# Helical minibinders on a bacterial UPF0235 protein

The surface covered in this study belonged to the bacterial UPF0235 protein AVDCRST_MAG63-1646. It comprised an alanine-rich helix, the largely nonpolar strand beside it, and a rim of neighbouring strands and loops bearing charged side chains. An 82-residue helical minibinder lay across it, mainly through its fourth helix.

Target sequence: MADVIISVRVTPRGDRDGVLGVRDGVLLVRVAAPPVGGAANQACVRLIADAFGIRKSQVEIAGGAGARDKRVVLRGVTPDDAARRLAALAAAPDNKKTAP

Starting binder: SSAFFRFRAAVFRAVRAGREADAEALLRKAGFSRRDVREYLALVREHARLSSPEERVIVDFYIDQIPLGNRKFLEELDRLNQ

Folding the sequences together gives this model.
Amino acid sequence: MADVIISVRVTPRGDRDGVLGVRDGVLLVRVAAPPVGGAANQACVRLIADAFGIRKSQVEIAGGAGARDKRVVLRGVTPDDAARRLAALAAAPDNKKTAP
Amino acid sequence: SSAFFRFRAAVFRAVRAGREADAEALLRKAGFSRRDVREYLALVREHARLSSPEERVIVDFYIDQIPLGNRKFLEELDRLNQ
């Protein structure tokens, strides 16, 4: 099963972590921690794992660990599933809400 | 990275302008095989025909798998973003 790579941009905003949506193929995330460094990377791994319904051990930052623009590997995710989940995240930019 | 997205935008602009030879030249100069160039351009053409935002995101993902799967291309872009 092939691994897939996605582009992720960390936005320095607000007081909570969240997935903001998808723009031009980039997954947009917000982290409460400073947007560069280990805390931001840990928050990104958690948010991405939750968004794709996979374990944190399946998420690896392969490039841009010290930058706001990151390349992230999703292990054990089919390309088709990753594409569909990105489309769903684009359609529901605030997907951390509990309503409906 | 910004260099990644500027490259992508240049290719998309060339295709939208009907200048696919220019788009092909950009991709070949960046080191993509002729097979990858054909696949990339086919997907960019598909993207241009879609009206659904959701379908465009799916095609965007597949377009980007080509350069994101090219280690030498990504290493060169990282140098340019220094």

All structures and binding outcomes were computed, and none was measured. Each trial made replacements in the best binder so far, called the parent, and was compared with it.

## 1. E39R and L41Q

Binder residues Glu39 and Leu41, in the third helix, had no steady contact with the target. Introduced together, E39R and L41Q were a predicted improvement for binding, and the variant became the parent. Neither new side chain engaged the target, so the contacts left the gain unexplained.

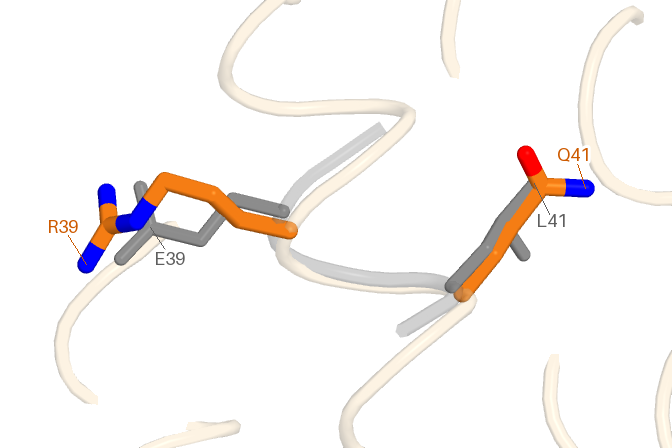
E39R and L41Q, with no target residue close enough to draw; in the close-ups, old side chains are gray, new ones orange and target residues blue. Here and below, any dashes link polar atoms that lie close in one sampled model; some don't hold up in repeat predictions, and the text doesn't count them.

## 2. L74I

Leu74, in the binder's fifth helix, packed against target Arg71. The L74I variant was predicted to bind about as well, and the parent was retained. Isoleucine kept the contact, suggesting that it did not depend on where the side chain branched.

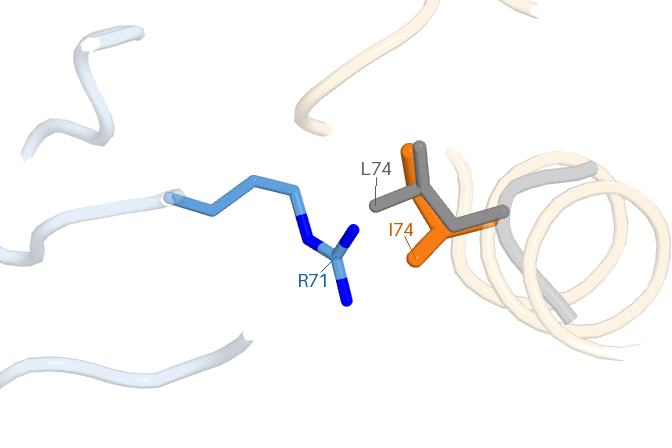
L74I beside target Arg71.

## 3. D78N

One turn further along, binder Asp78 formed a salt bridge with the same arginine. Predicted affinity after D78N stood below that of the parent, and the replacement was dropped. Asn78 only grazed Arg71. Since asparagine resembles aspartate in size but is neutral, the lost charge was the likely cause.

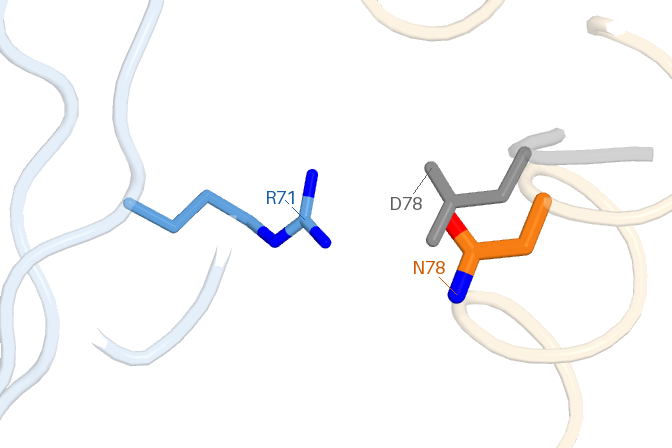
D78N beside target Arg71.

## 4. S1A, L74W and D78P

Binder Ser1 brushed target Arg9 and Asp69, while Leu74 and Asp78 held Arg71. Together, the replacements were a large predicted setback and were discarded. Trp74 still packed on Arg71, but Ala1 and Pro78 made no steady contact, and binder Tyr62 left target Ala83. The missing salt bridge probably contributed, and proline may have disturbed the helix, though no replacement was isolated.

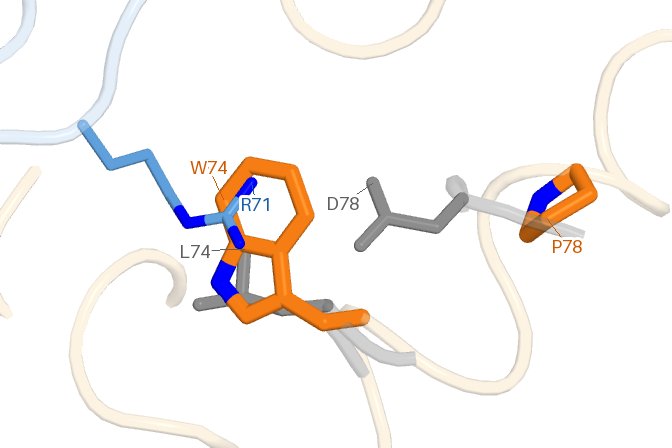
L74W and D78P with target Arg71.

## 5. D64N

Asp64, in the binder's fourth helix, lightly touched the target loop at Asp24 and Gly25. The D64N variant was predicted to bind better and became the parent.

Asn64 hydrogen-bonded to the backbone of Asp24. In the binder's first helix, Phe5 and Arg8 now packed on that aspartate, and Arg8 formed a salt bridge with it. Binder Val57 and Phe61 lost touch with target Val22 and Ile6, respectively. Exchanging a carboxylate for an amide probably relieved repulsion while supplying a hydrogen-bond donor, letting the binder settle against the loop.

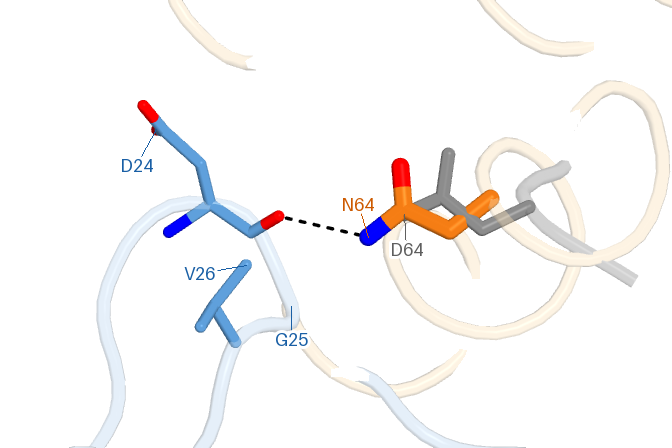
D64N beside target Asp24, Gly25 and Val26.

## 6. F61W

Phe61, in the binder's fourth helix, occupied a hydrophobic patch formed by target Val4, Pro79, Ala82, Ala83 and Leu86. Computed affinity after F61W stood far below that of the parent, which was kept. Trp61 reached Ile6 but lost Pro79. Its binder neighbour Tyr62 also lost Pro79, along with a hydrogen bond to the backbone of target Asp80. The larger ring apparently fitted poorly enough to unseat the adjacent residue.

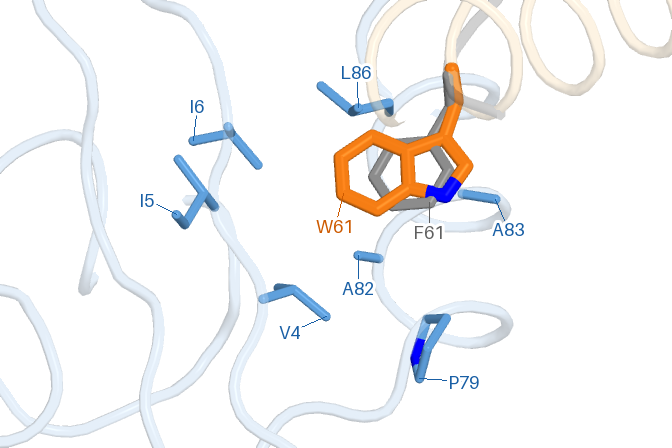
F61W among target Val4, Ile5, Ile6, Pro79, Ala82, Ala83 and Leu86.

## 7. A23S, R56K and L74A

Binder Ala23 (second helix) and Arg56 (fourth helix) had no steady target contact, whereas Leu74 rested on Arg71. Introduced together, the replacements improved predicted binding and were carried forward.

Ala74 still packed on Arg71, while Ser23 and Lys56 stayed off the target. A close approach between like charges, binder Asp60 and target Asp24, disappeared. That might have helped, but the gain could not be assigned to any one replacement.

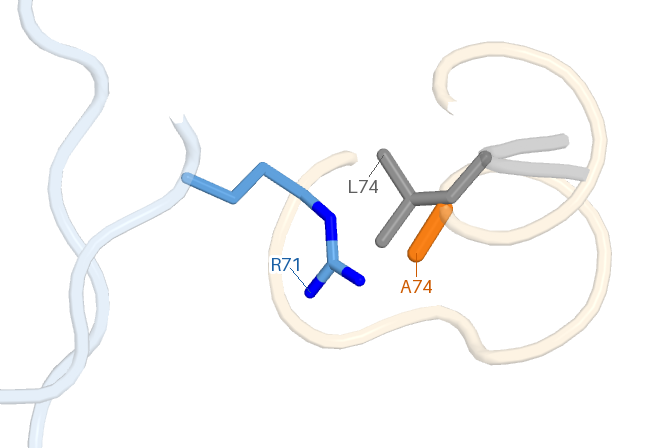
L74A beside target Arg71.

## 8. A3L, R16K and R34Q

Ala3 and Arg16 lay in the binder's first helix and Arg34 in its third, all without steady target contact. The variant was expected to bind about as well as the parent and was not adopted. The new side chains also remained outside the interface, which probably explained the indifference.

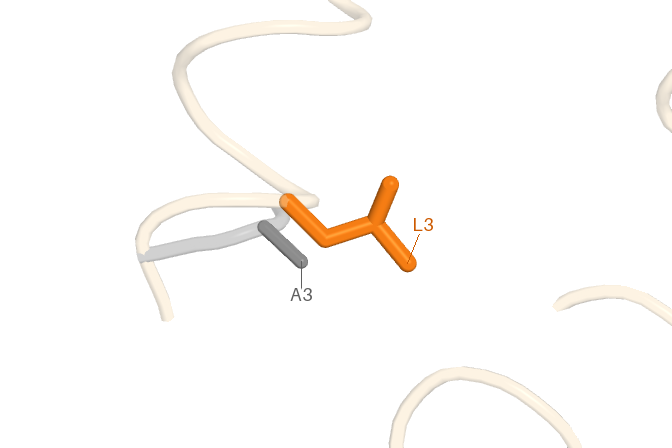
A3L, with no target residue close enough to draw.

## 9. A14L, R34Q and E75R

Like Arg34, binder Ala14 (first helix) and Glu75 (fifth helix) did not engage the target. Predicted affinity after these replacements stood level with that of the parent, which remained in place. Even the charge reversal at position 75 produced no steady contact.

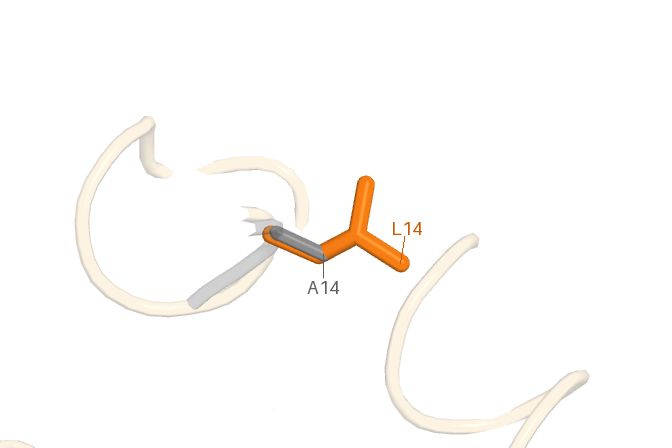
A14L, with no target residue within drawing range.

## 10. A3L, A14L and R16K

This trial combined replacements at three non-contacting positions of the binder's first helix. The set was a neutral change for predicted binding and was left behind. None reached the target, so the added leucines apparently had no target surface to bury.

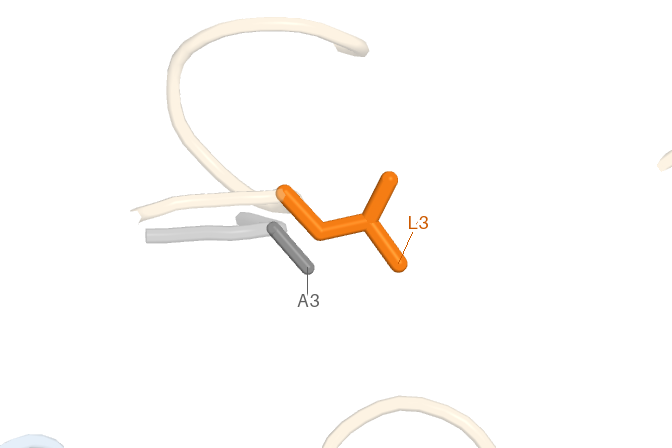
A3L, shown without target residues because none is near enough.

## 11. S2T, E54F and Q65H

Binder Ser2 grazed target Arg9 and Asp69. In the fourth helix, Glu54 grazed target Ala87, and Gln65 hydrogen-bonded to the backbone of Ile5. The variant was predicted to bind far worse and was rejected.

Thr2 packed on and hydrogen-bonded to Asp69, and Phe54 packed on Ala87 and Ala88. However, His65 only brushed Val4 and Ile5, and binder Ala74 left Arg71. Losing the backbone hydrogen bond may have outweighed the new contacts, although Q65H was not tested alone.

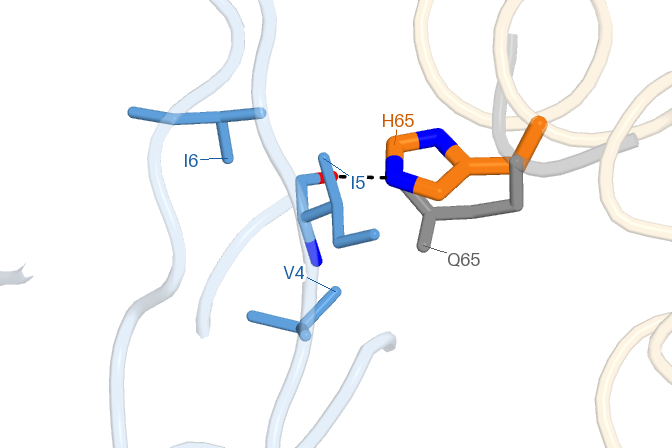
Q65H beside target Val4, Ile5 and Ile6.

## 12. I58R and F61Y

Binder Ile58 packed on Ala83 and Ala87 of the target helix, and Phe61 filled its hydrophobic patch, which again included Ile6. Modelled affinity after I58R and F61Y stood far below that of the parent, so neither was kept.

Arg58 lost Ala87 and came close to the like charge of target Arg84. Tyr61 lost Val4 and Ile6, while binder Tyr62 lost Pro79 and the Asp80 backbone. Both replacements brought polar groups to a nonpolar surface, and either could have been responsible.

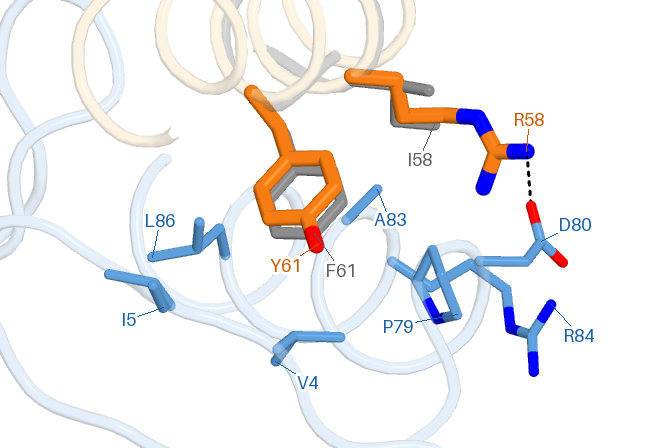
I58R and F61Y with target Val4, Ile5, Pro79, Asp80, Ala83, Arg84 and Leu86.

## 13. R16K and D22E

Neither Arg16 nor Asp22, in the binder's second helix, had a steady target contact. These charge-preserving replacements were a neutral change for computed binding and were not retained. Both stayed off the target. Binder Asp60 again approached target Asp24 without evident cost, weakening the idea that their separation explained trial 7.

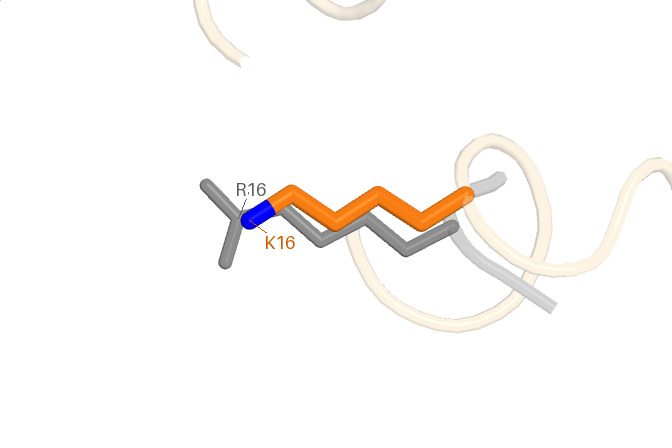
R16K, with no target residue close enough to draw.

## 14. F61Y

Here only Phe61 was replaced, the binder ring spanning target Val4, Ile6 and the helix opposite. The F61Y variant was predicted to bind worse, and the parent stood.

Tyr61 kept Pro79, Ala82, Ala83 and Leu86 but again lost Val4 and Ile6, and Asp60 drew near target Asp24. The hydroxyl was probably hard to accommodate in this nonpolar site. The decline was smaller than in trial 12, suggesting that I58R had added a penalty there.

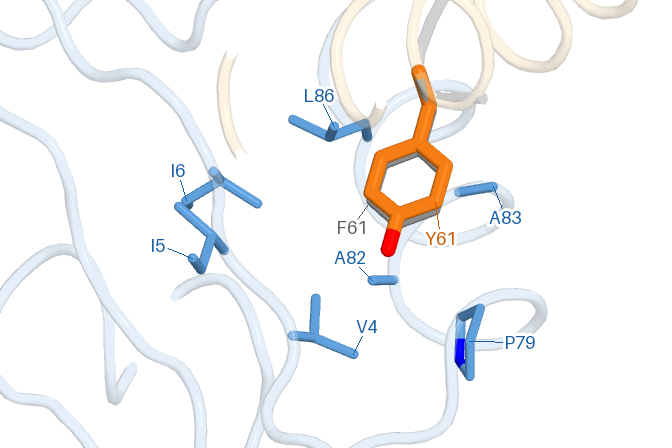
F61Y among target Val4, Ile5, Ile6, Pro79, Ala82, Ala83 and Leu86.

## 15. R16K

Binder Arg16, clear of the target, was now replaced alone. Predicted affinity after R16K stood level with that of the parent, which was unchanged. Lys16 made no steady contact either, consistent with the neutral combinations that had contained it.

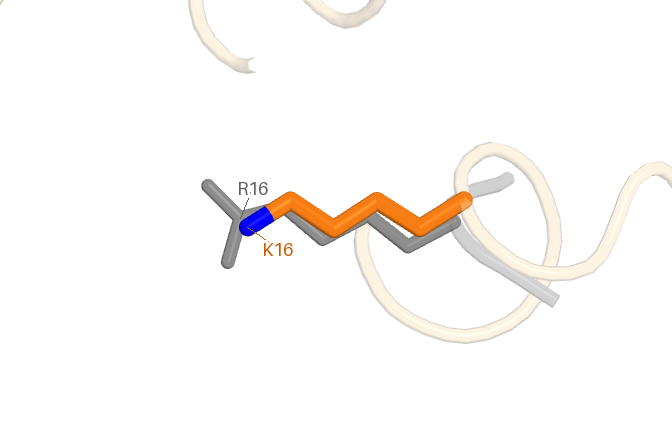
R16K, with no target residue within drawing range.

## 16. R8I

Arg8, in the binder's first helix, packed on target Asp24 and formed a salt bridge with it. Introduced into this binder, R8I was a large predicted setback and was discarded.

Ile8 had no steady contact. Binder Phe4 lost target Val26, Phe5 lost Arg23 and Asp24, and Asp60 approached the like charge of Asp24. The long, positive arginine thus seemed to tether the first helix to this loop, supporting its neighbours' packing as well.

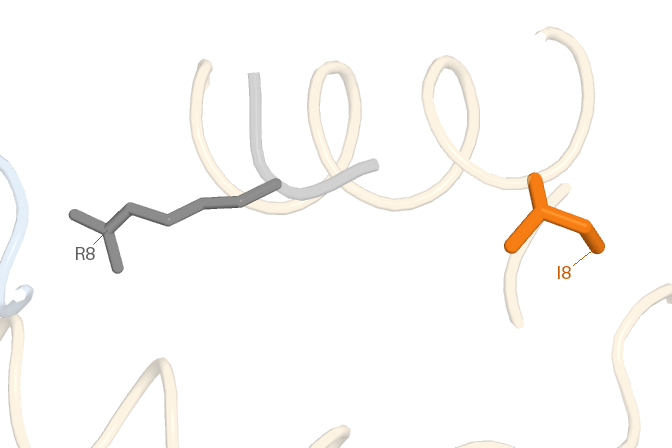
R8I, with the old binder laid onto the new pose and no target residue close enough to draw.

## 17. F5E, L68E and A74F

Binder Phe5 packed on target Arg23, Asp24 and Val26, Leu68 on Ile5, Ile6 and Arg71, and Ala74 on Arg71. The variant was expected to bind far worse and was not kept.

Glu5 formed a salt bridge with target Arg9 in place of the old packing. Glu68 and Phe74 made no steady contact, and the bridge from binder Asp78 to Arg71 broke. A new ion pair apparently could not repay these losses, though the share of each replacement was unknown.

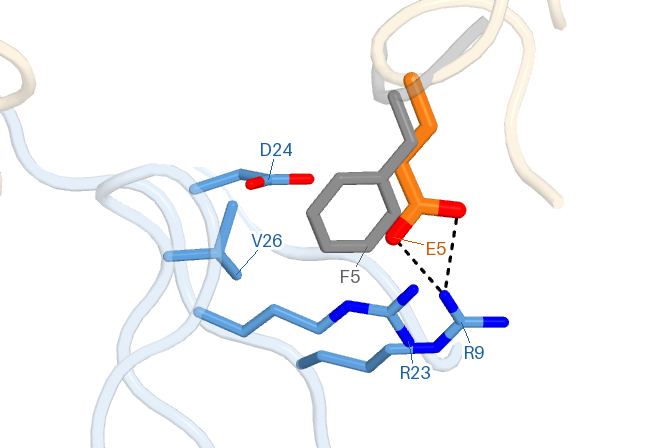
F5E with target Arg9, Arg23, Asp24 and Val26.

## 18. F5R, D60E and D78E

In the parent, Phe5 covered target Arg23, Asp24 and Val26, Asp60 packed on Asp24 and Gly25, and Asp78 paired with Arg71. Predicted affinity after the replacements stood far below that of the parent, which was retained.

Arg5 and Glu78 had no steady contact, and binder Phe4 left Val26. Glu60 hydrogen-bonded to the Gly25 backbone but pressed its charge against Asp24. Lost aromatic packing, repulsion and the broken salt bridge were all plausible causes that this trial could not separate.

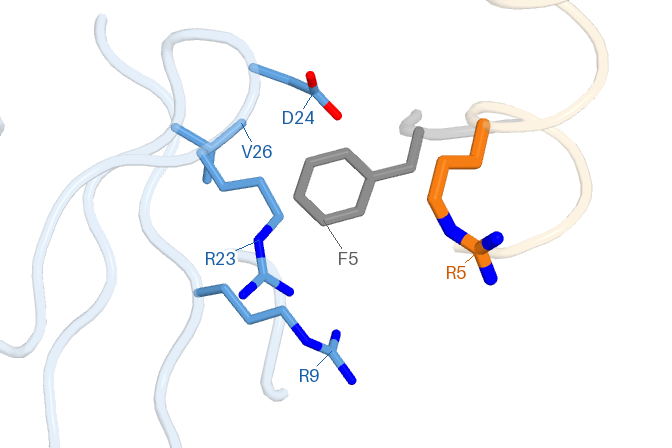
F5R with target Arg9, Arg23, Asp24 and Val26.

## The best design and what the target favored

The best design came from trial 7 and carried A23S, E39R, L41Q, R56K, D64N and L74A. It was predicted to bind far better than the starting binder, with a confidently modelled interface.

Final binder: SSAFFRFRAAVFRAVRAGREADSEALLRKAGFSRRDVRRYQALVREHARLSSPEEKVIVDFYINQIPLGNRKFAEELDRLNQ

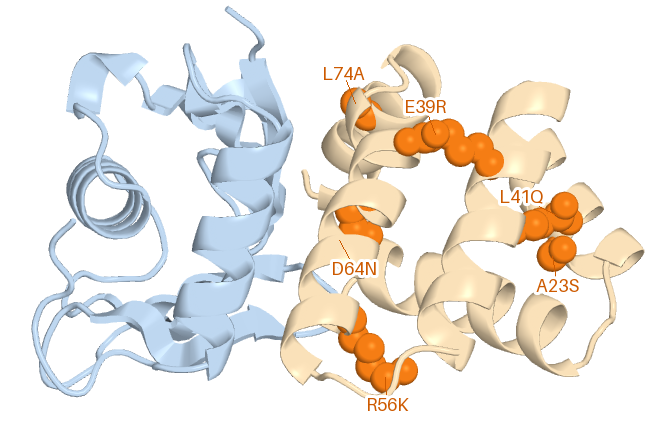
The final complex, with the target pale blue, the binder pale orange and side chains that differ from the start as orange spheres.

At the centre, the predictions favored phenylalanine at binder position 61, between the target's Val4–Ile6 strand and its helix; both tryptophan and tyrosine fared worse. Binder Val57, Ile58 and Tyr62 extended the packing along that helix, while Gln65 and Leu68 held the strand by a backbone hydrogen bond and nonpolar contact. Their individual contributions were not isolated.

At the rim, the predictions favored complementary polar groups. Target Asp24 was best met by binder Arg8 and a neutral Asn64, with Phe4 and Phe5 packing nearby. Target Arg71 favored aspartate at binder position 78, while alanine sufficed at 74. The changes to avoid were extra bulk or polarity at 61, an acid at 64, and removal of either salt bridge. More tentatively, the predictions also disfavored charged side chains at the binder's nonpolar positions 5, 58 and 68.